The target is a DNA-binding MarR family transcriptional regulator from Actinomycetes: MSETEIAPVEQLDAAGNLIQLSGLVQSIYARVSDRHDLTPVQAKLLCVLLSGPRGMAELAACFGVEKAALTGLMDRAEKRGLAERSAVPGNRRALQVNLTDAGRRAAKAFHADIGEALNGLMADLTAADREQFSTTMAGIIASCRTGAGPC

Our starting antibody Fv, numbered sequentially along its heavy (H:) and light (L:) chains, is: VH: EVQLVESGGGLVKPGGSLRLSCAASGFEIEYSDMHWVRQTPEKRLEWVATITSVTNKTYFPDSVKGRFTISRDNAKNSLYLQMNSLRAEDTAVYYCARDLHFIFFPTPTALDVWGQGTTVTVSS VL: DIVMTQTPLSLSVTPGQPASISCKSSQRLENSDGQSLLNWYLQKPGQSPQLLIYYAKDLESGVPDRFSGSGSGTDFTLKISRVEAEDVGVYYCMQSLVYPLTFGGGTKVEIK

Here is the predicted structure of the unmutated complex.
Amino acid sequence: MSETEIAPVEQLDAAGNLIQLSGLVQSIYARVSDRHDLTPVQAKLLCVLLSGPRGMAELAACFGVEKAALTGLMDRAEKRGLAERSAVPGNRRALQVNLTDAGRRAAKAFHADIGEALNGLMADLTAADREQFSTTMAGIIASCRTGAGPC
Amino acid sequence: EVQLVESGGGLVKPGGSLRLSCAASGFEIEYSDMHWVRQTPEKRLEWVATITSVTNKTYFPDSVKGRFTISRDNAKNSLYLQMNSLRAEDTAVYYCARDLHFIFFPTPTALDVWGQGTTVTVSS
Amino acid sequence: DIVMTQTPLSLSVTPGQPASISCKSSQRLENSDGQSLLNWYLQKPGQSPQLLIYYAKDLESGVPDRFSGSGSGTDFTLKISRVEAEDVGVYYCMQSLVYPLTFGGGTKVEIK
């Protein structure tokens, strides 16, 4: 009986690994979004709004889109009863976006599911390796949050 | 309307303890990075603590590390600062503040909502 | 720790005239893409601080366009094109590049 040997995984450099991991994360995100009857961008909008209402200009900047594209996204979210636009208190000319009750339930359900699915990528790591990986990723992200490109 | 309201300040002797509370309304604290910032009698602003959304990782300056802890209770939509081994130099107005940070987006750390503050006086 | 130094310590301005406040940091506040991790806050009399500007030059929602921020590296400036009575208070800069987050000492703006 011959021994079955697992073929060596193709070795990529760190940049290649980042590209592959990004594709895997996006694939999982798309599948979970579809499971929740959301487009990927709708799911992201709902999650952003979990932290509270946000201005339309602020959201356009955050998503890196023109105002018209954000308006289209909002029209679709409102039509589905997931989000609503209203005037900013004390400023009639500014609009803000908030979740409806249905939108908040959908956002929380998606947020929990995507968290579980993505954490599943780390299921085979030891606790120590998971902590180190999380810490290293947080350091990279903090550098981007401080404005290093592509952020 | 987004609001933060601090409470729990008061007069305490050196070496004592206080627990500050910050009640949030108009948003869910669970999904925000939250901070404590204090203002000394000399009107200097000093950052005191941060707790991150989701992971609840905490950060402190050396001046309070090991003496202060930060936590949140999502069911009560409230942030807490536990202050132990208080010193005279901890006398300040304590503010809780919300970070501008968006979930899933790299944004700058910027404190876009502040409470009205609660006064802590550490004196014999 | 990054030390933030503001000048002047106080500023008296005739209503309608411009004002300018300087903030200097002990280290560069720019990332590799040239964005500056510097915020400006205003504390009006009897109030808590409020965010005016982040990324050195981006206005927070609801902040009047008479406020502007500029600068890079270690030198930053907040300008008010026409000072109004409601602009009175203490202005603080803050760096958010590294922990500990640190504030400038403040600049008091008053109307004369």

Every structure and binding effect here is computed rather than measured.

## Mutant 1

Against the target, H:S32→F makes for a worse predicted binder. This CDR-H1 serine only grazes target S51 (target residues carry no prefix). With phenylalanine, the antibody cannot be placed reliably, which suggests there is little room for a ring. We keep the start as our working design.

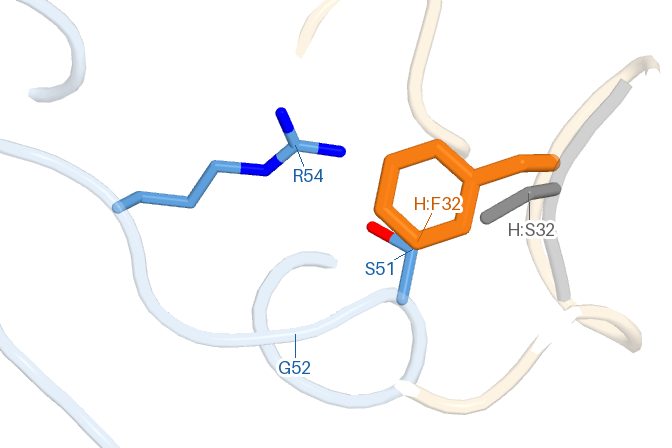
H:S32→F is laid onto the earlier pose near target S51, G52 and R54, with the old side chain gray, the new one orange and the target blue. Throughout, dashed lines are the polar contacts of just the one model drawn; some don't hold up in repeat predictions, and the text doesn't count them.

## Mutant 2

With H:F104→E/H:T107→Q/H:T109→Q/L:L37→V, the binder likely ranks below the working design. Originally, H:F104 in CDR-H3 rests on C47, both threonines hydrogen-bond to R145, and L:L37 brushes that arginine. No dependable pose emerges afterward. Putting a charge against C47 may be costly, but we cannot separate these replacements.

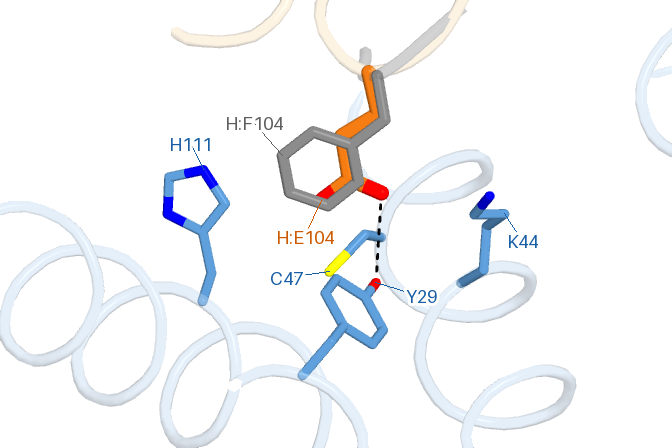
H:F104→E is shown with target K44, C47 and H111.

## Mutant 3

Under H:V54→L/L:S32→K/L:E60→L/L:L97→I, interaction with the target is predicted to be favoured. In CDR-H2, the longer H:L54 settles against H111, which valine hardly reaches. The light-chain positions, one in each CDR, previously lack steady partners. Now L:K32 lies against C151, L:L60 meets E58, and L:I97 touches G147 while pairing backbones with A148.

L:Y54 and L:S61 also engage E58, so removing the binder's glutamate plausibly lets the light chain approach this acidic spot. The credit belongs to the whole set, which becomes the working design.

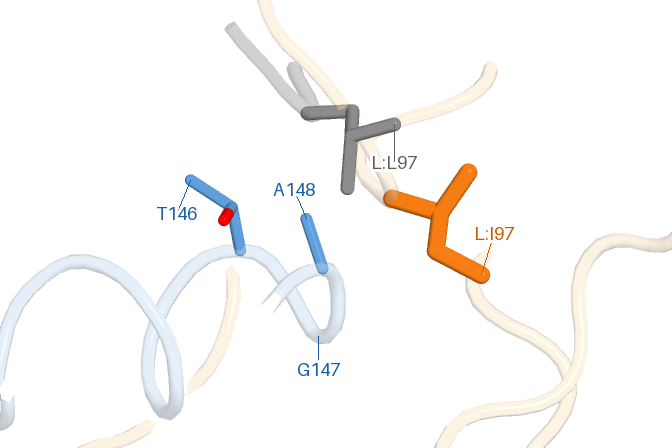
L:L97→I appears beside target T146, G147 and A148.

## Mutant 4

In CDR-H3, H:F105→E strengthens predicted binding. The phenylalanine lies against K44, V48 and C62. Glutamate gives up V48, keeps C62 and forms a salt bridge with K44. This replacement comes alone, so we can infer that answering the lysine's charge is worth more here than covering it with a ring. We carry it forward.

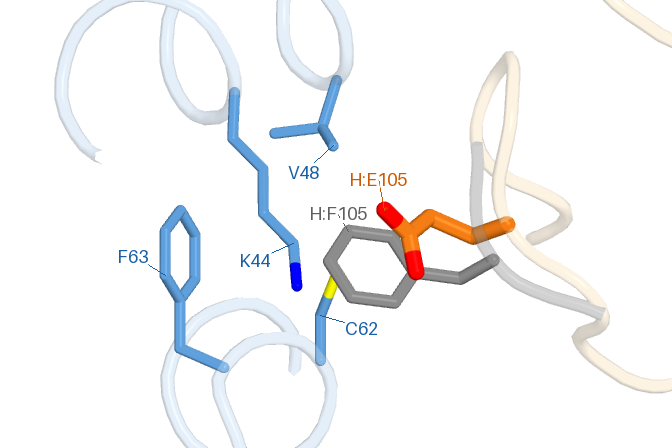
H:F105→E is drawn with target K44, V48, C62 and F63.

## Mutant 5

Now H:R98→W/H:D112→W, which seems to help modelled binding. At the base of CDR-H3, H:R98 hydrogen-bonds to the S51 backbone but puts positive charge near R54, the salt-bridge partner of H:D112. Afterward, both tryptophans lie against R54, and H:W98 also covers S51 and G52. Nearby, H:E28 gains a backbone bond with S51.

Aromatic faces suit arginine, and this packing, with the repulsion gone, may outweigh the lost salt bridge. Both replacements join the working design.

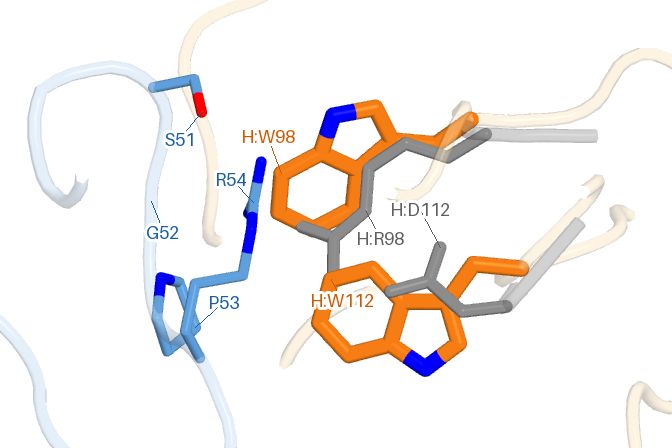
H:R98→W/H:D112→W is shown along target S51 through R54.

## Mutant 6

H:F102→M/L:S61→L makes for a far worse predicted binder. H:F102 nestles among V48, R54, E58, L59 and C62, and methionine keeps all but L59. In CDR-L2, L:S61 hydrogen-bonds to A57 and E58, whereas leucine touches V88 and A94 instead. Greasy contacts may be poor payment for those bonds, or a flexible chain may fill the ring's place badly. We keep neither.

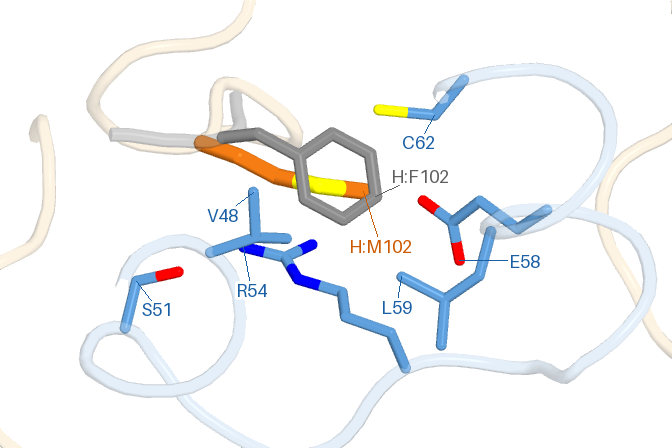
H:F102→M sits among target V48, R54, E58, L59 and C62.

## Mutant 7

With H:W98→Y/H:T107→Q, the binder is expected to rank below the working design. Tyrosine exchanges tryptophan's broad packing for hydrogen bonds to R54 and the S51 backbone, while H:E28 loses its own bond to S51. Heavy position 107 stays marginal either way. Coverage of this target loop may matter more than new bonds, though the glutamine could share the blame.

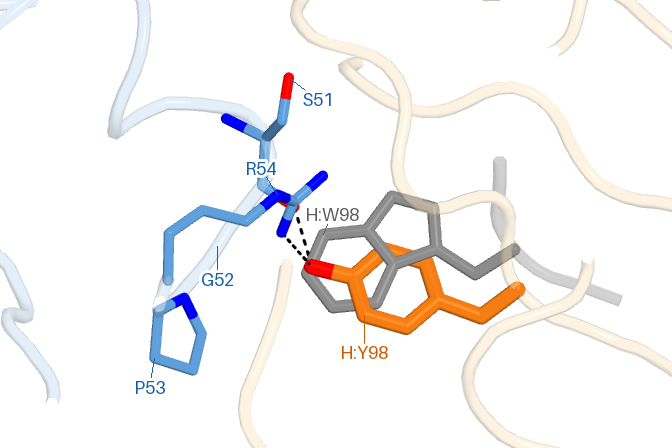
H:W98→Y is seen with target S51 through R54.

## Mutant 8

Under H:E28→H/H:F104→N/L:S61→G/L:L101→V, the computed interaction is disfavoured. In CDR-H1, histidine still hydrogen-bonds to R104 but forfeits glutamate's salt bridges with R104 and K108. Asparagine abandons the ring's contacts with C47 and H111, glycine retains only a backbone bond to E58, and valine loses a faint touch on A148. The pose also moves, so several losses could contribute.

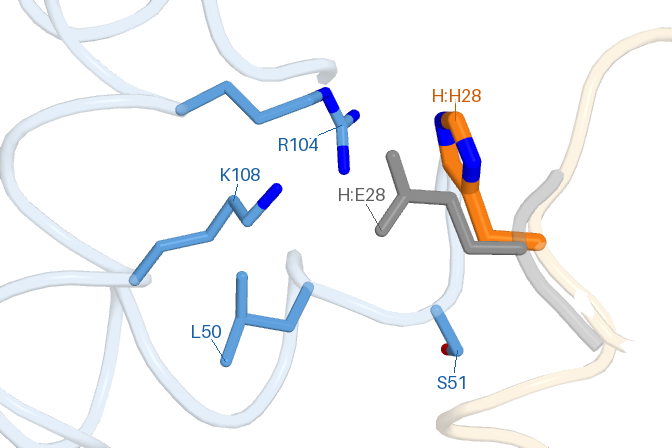
H:E28→H appears with target S51, R104 and K108.

## Mutant 9

Spanning CDR-H3 and CDR-L1, H:H101→F/L:L37→F greatly weakens predicted binding. Heavy position 101 keeps its backbone bond to R54, and L:F37 leans on R145, which leucine only skims. The contacts do not explain this drop. The working design stands.

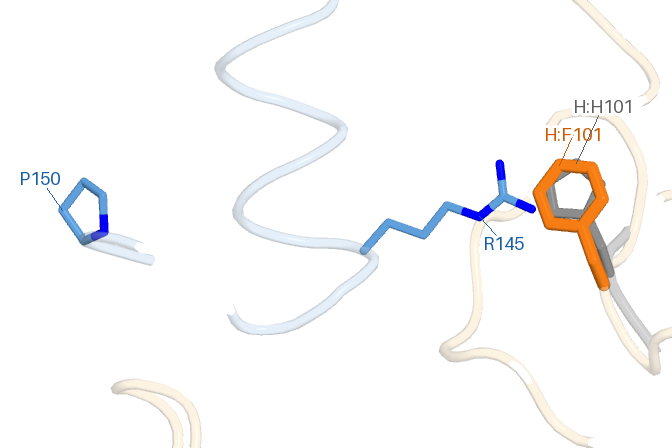
H:H101→F is drawn with target R145 and P150.

## Mutant 10

Next is H:S32→H/H:P108→Y, which seems to hurt modelled binding badly. The serine sits at the edge of S51 and the CDR-H3 proline rests on T146, but the mutant finds no trustworthy placement. Bulk at heavy position 32 is again a suspect, and losing proline may loosen the loop.

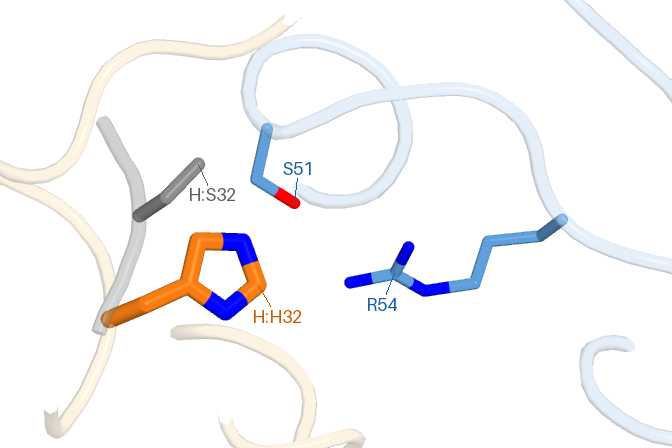
H:S32→H is shown near target S51 and R54.

## Mutant 11

Against the target, H:F102→S/H:I103→L makes for a much poorer binder in the prediction. Of all the ring's partners, serine keeps only V48. Leucine reaches L50, where isoleucine makes just glancing contacts nearby. The likeliest reading is that this gain cannot make up for emptying a largely hydrophobic patch.

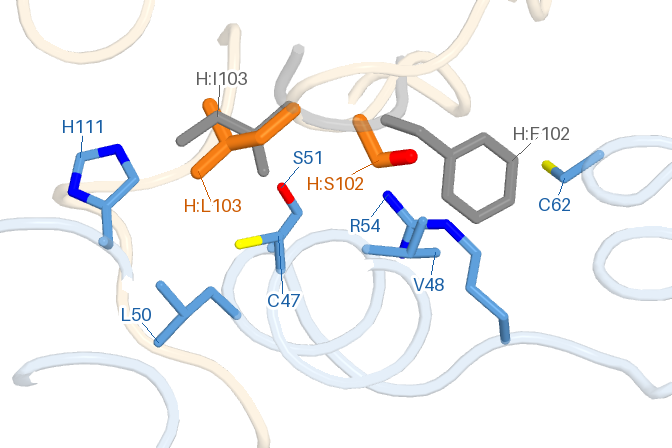
H:F102→S/H:I103→L appears with target V48, L50, R54 and C62.

## Mutant 12

With H:W98→R/L:N31→D/L:Q35→Y/L:I97→L, the binder likely falls far below the working design. Beforehand, H:W98 covers S51, G52 and R54, L:N31 bonds to the R145 backbone, L:Q35 brushes R145, and L:I97 pairs backbones with A148. The new pose is too uncertain to read. Returning arginine may revive the repulsion with R54, but nothing isolates that effect.

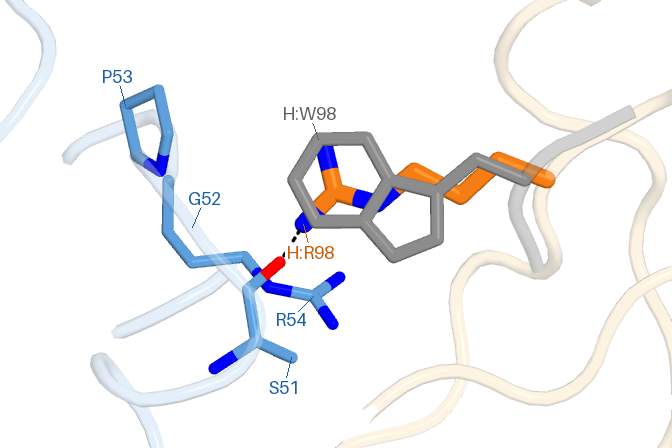
H:W98→R is drawn beside target S51 through R54.

## Mutant 13

Under H:S32→T/H:D99→M, interaction is predicted to be strongly disfavoured. Threonine grazes S51 just as serine does, and methionine loses aspartate's faint contact with R54. The larger changes are indirect: H:E28 loses its bond to S51, H:W98 comes off S51, and H:F102 leaves L59. Perhaps these peripheral residues hold their loops in shape.

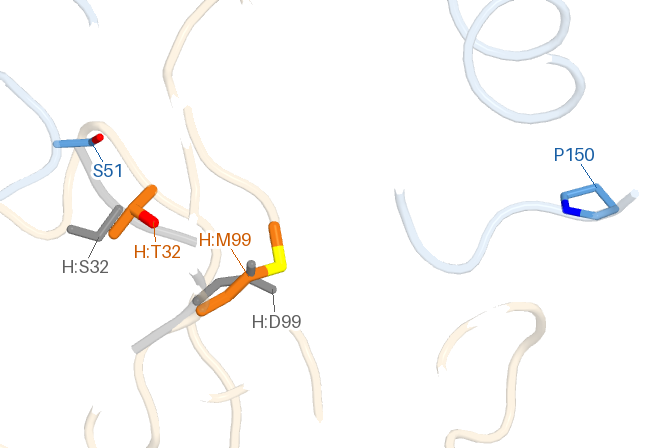
H:S32→T/H:D99→M is shown with target S51 and P150.

## Mutant 14

The all-aliphatic set H:D33→V/H:I103→V/H:P108→L/L:K32→I weakens computed binding. Both valines lose already tenuous contacts, and leucine gives up proline's seat on T146. In CDR-L1, isoleucine touches C151 but loses lysine's hydrogen bonds to S143 and the C144 backbone. The antibody shifts, and H:F102 slips off E58 and L59, so no single cause stands out.

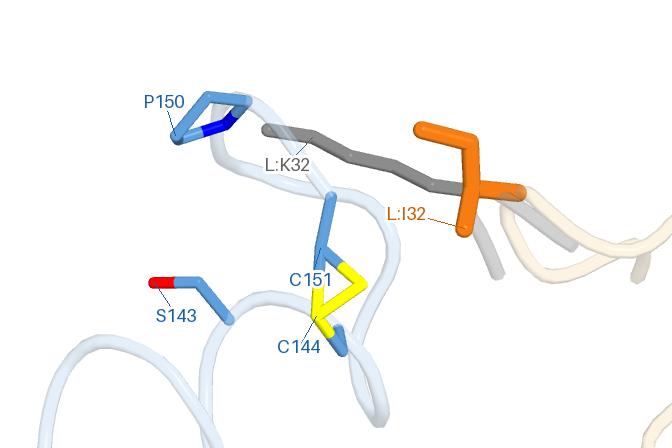
L:K32→I appears with target S143, C144, P150 and C151.

## Mutant 15

Now H:F27→Y/H:T109→L/L:N31→D/L:S96→D, which seems to hurt predicted binding severely. Tyrosine sits more firmly on G52 and P53 than phenylalanine does, while leucine loses threonine's light contacts with the target's tail. L:D31 still touches R145 but loses the bond to its backbone, L:D96 lets go of A148, and the pose moves. Backbone carbonyls along this stretch may make poor neighbours for added negative charge.

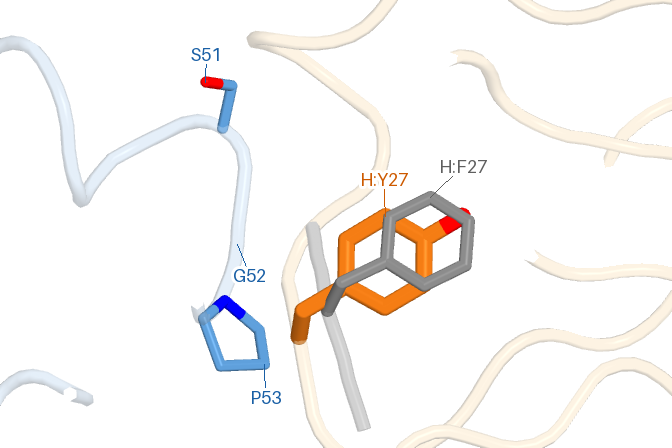
H:F27→Y is seen with target S51, G52 and P53.

## What the target wants

The best design combines mutants 3, 4 and 5, has a confidently modelled interface, and is predicted to bind far better than the start: VH: EVQLVESGGGLVKPGGSLRLSCAASGFEIEYSDMHWVRQTPEKRLEWVATITSLTNKTYFPDSVKGRFTISRDNAKNSLYLQMNSLRAEDTAVYYCAWDLHFIFEPTPTALWVWGQGTTVTVSS VL: DIVMTQTPLSLSVTPGQPASISCKSSQRLENKDGQSLLNWYLQKPGQSPQLLIYYAKDLLSGVPDRFSGSGSGTDFTLKISRVEAEDVGVYYCMQSIVYPLTFGGGTKVEIK

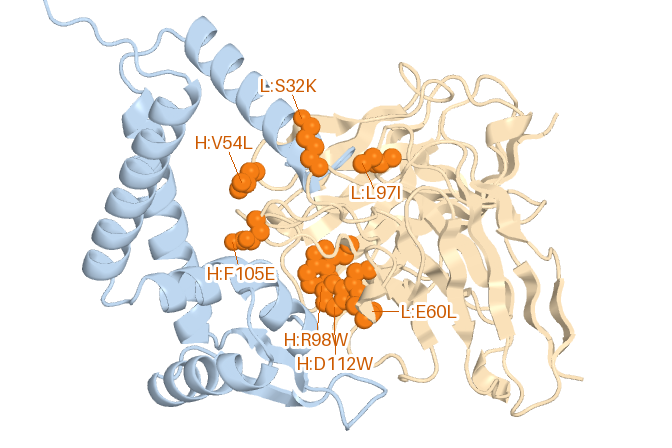
The final complex shows the target in pale blue and the binder in pale orange, with side chains that differ from the start as orange spheres.

The predictions favour an aromatic centre in CDR-H3: H:W98 and H:W112 against R54, H:F102 among V48, L59 and C62, and H:F104 on C47 and H111. Around it they favour acids facing basic side chains, with H:E105 at K44 and H:E28 at R104 and K108.

On the light chain, they prefer uncharged L:L60 and a small hydrogen-bonding L:S61 beside E58. L:N31, L:K32, L:S96 and L:I97 hold the target's C-terminal stretch, largely through its backbone.

They argue against enlarging H:S32 and, less certainly because those replacements come in groups, against positive charge beside R54, stripping the central rings, replacing H:P108, or trading light-chain hydrogen bonds for hydrophobic contact.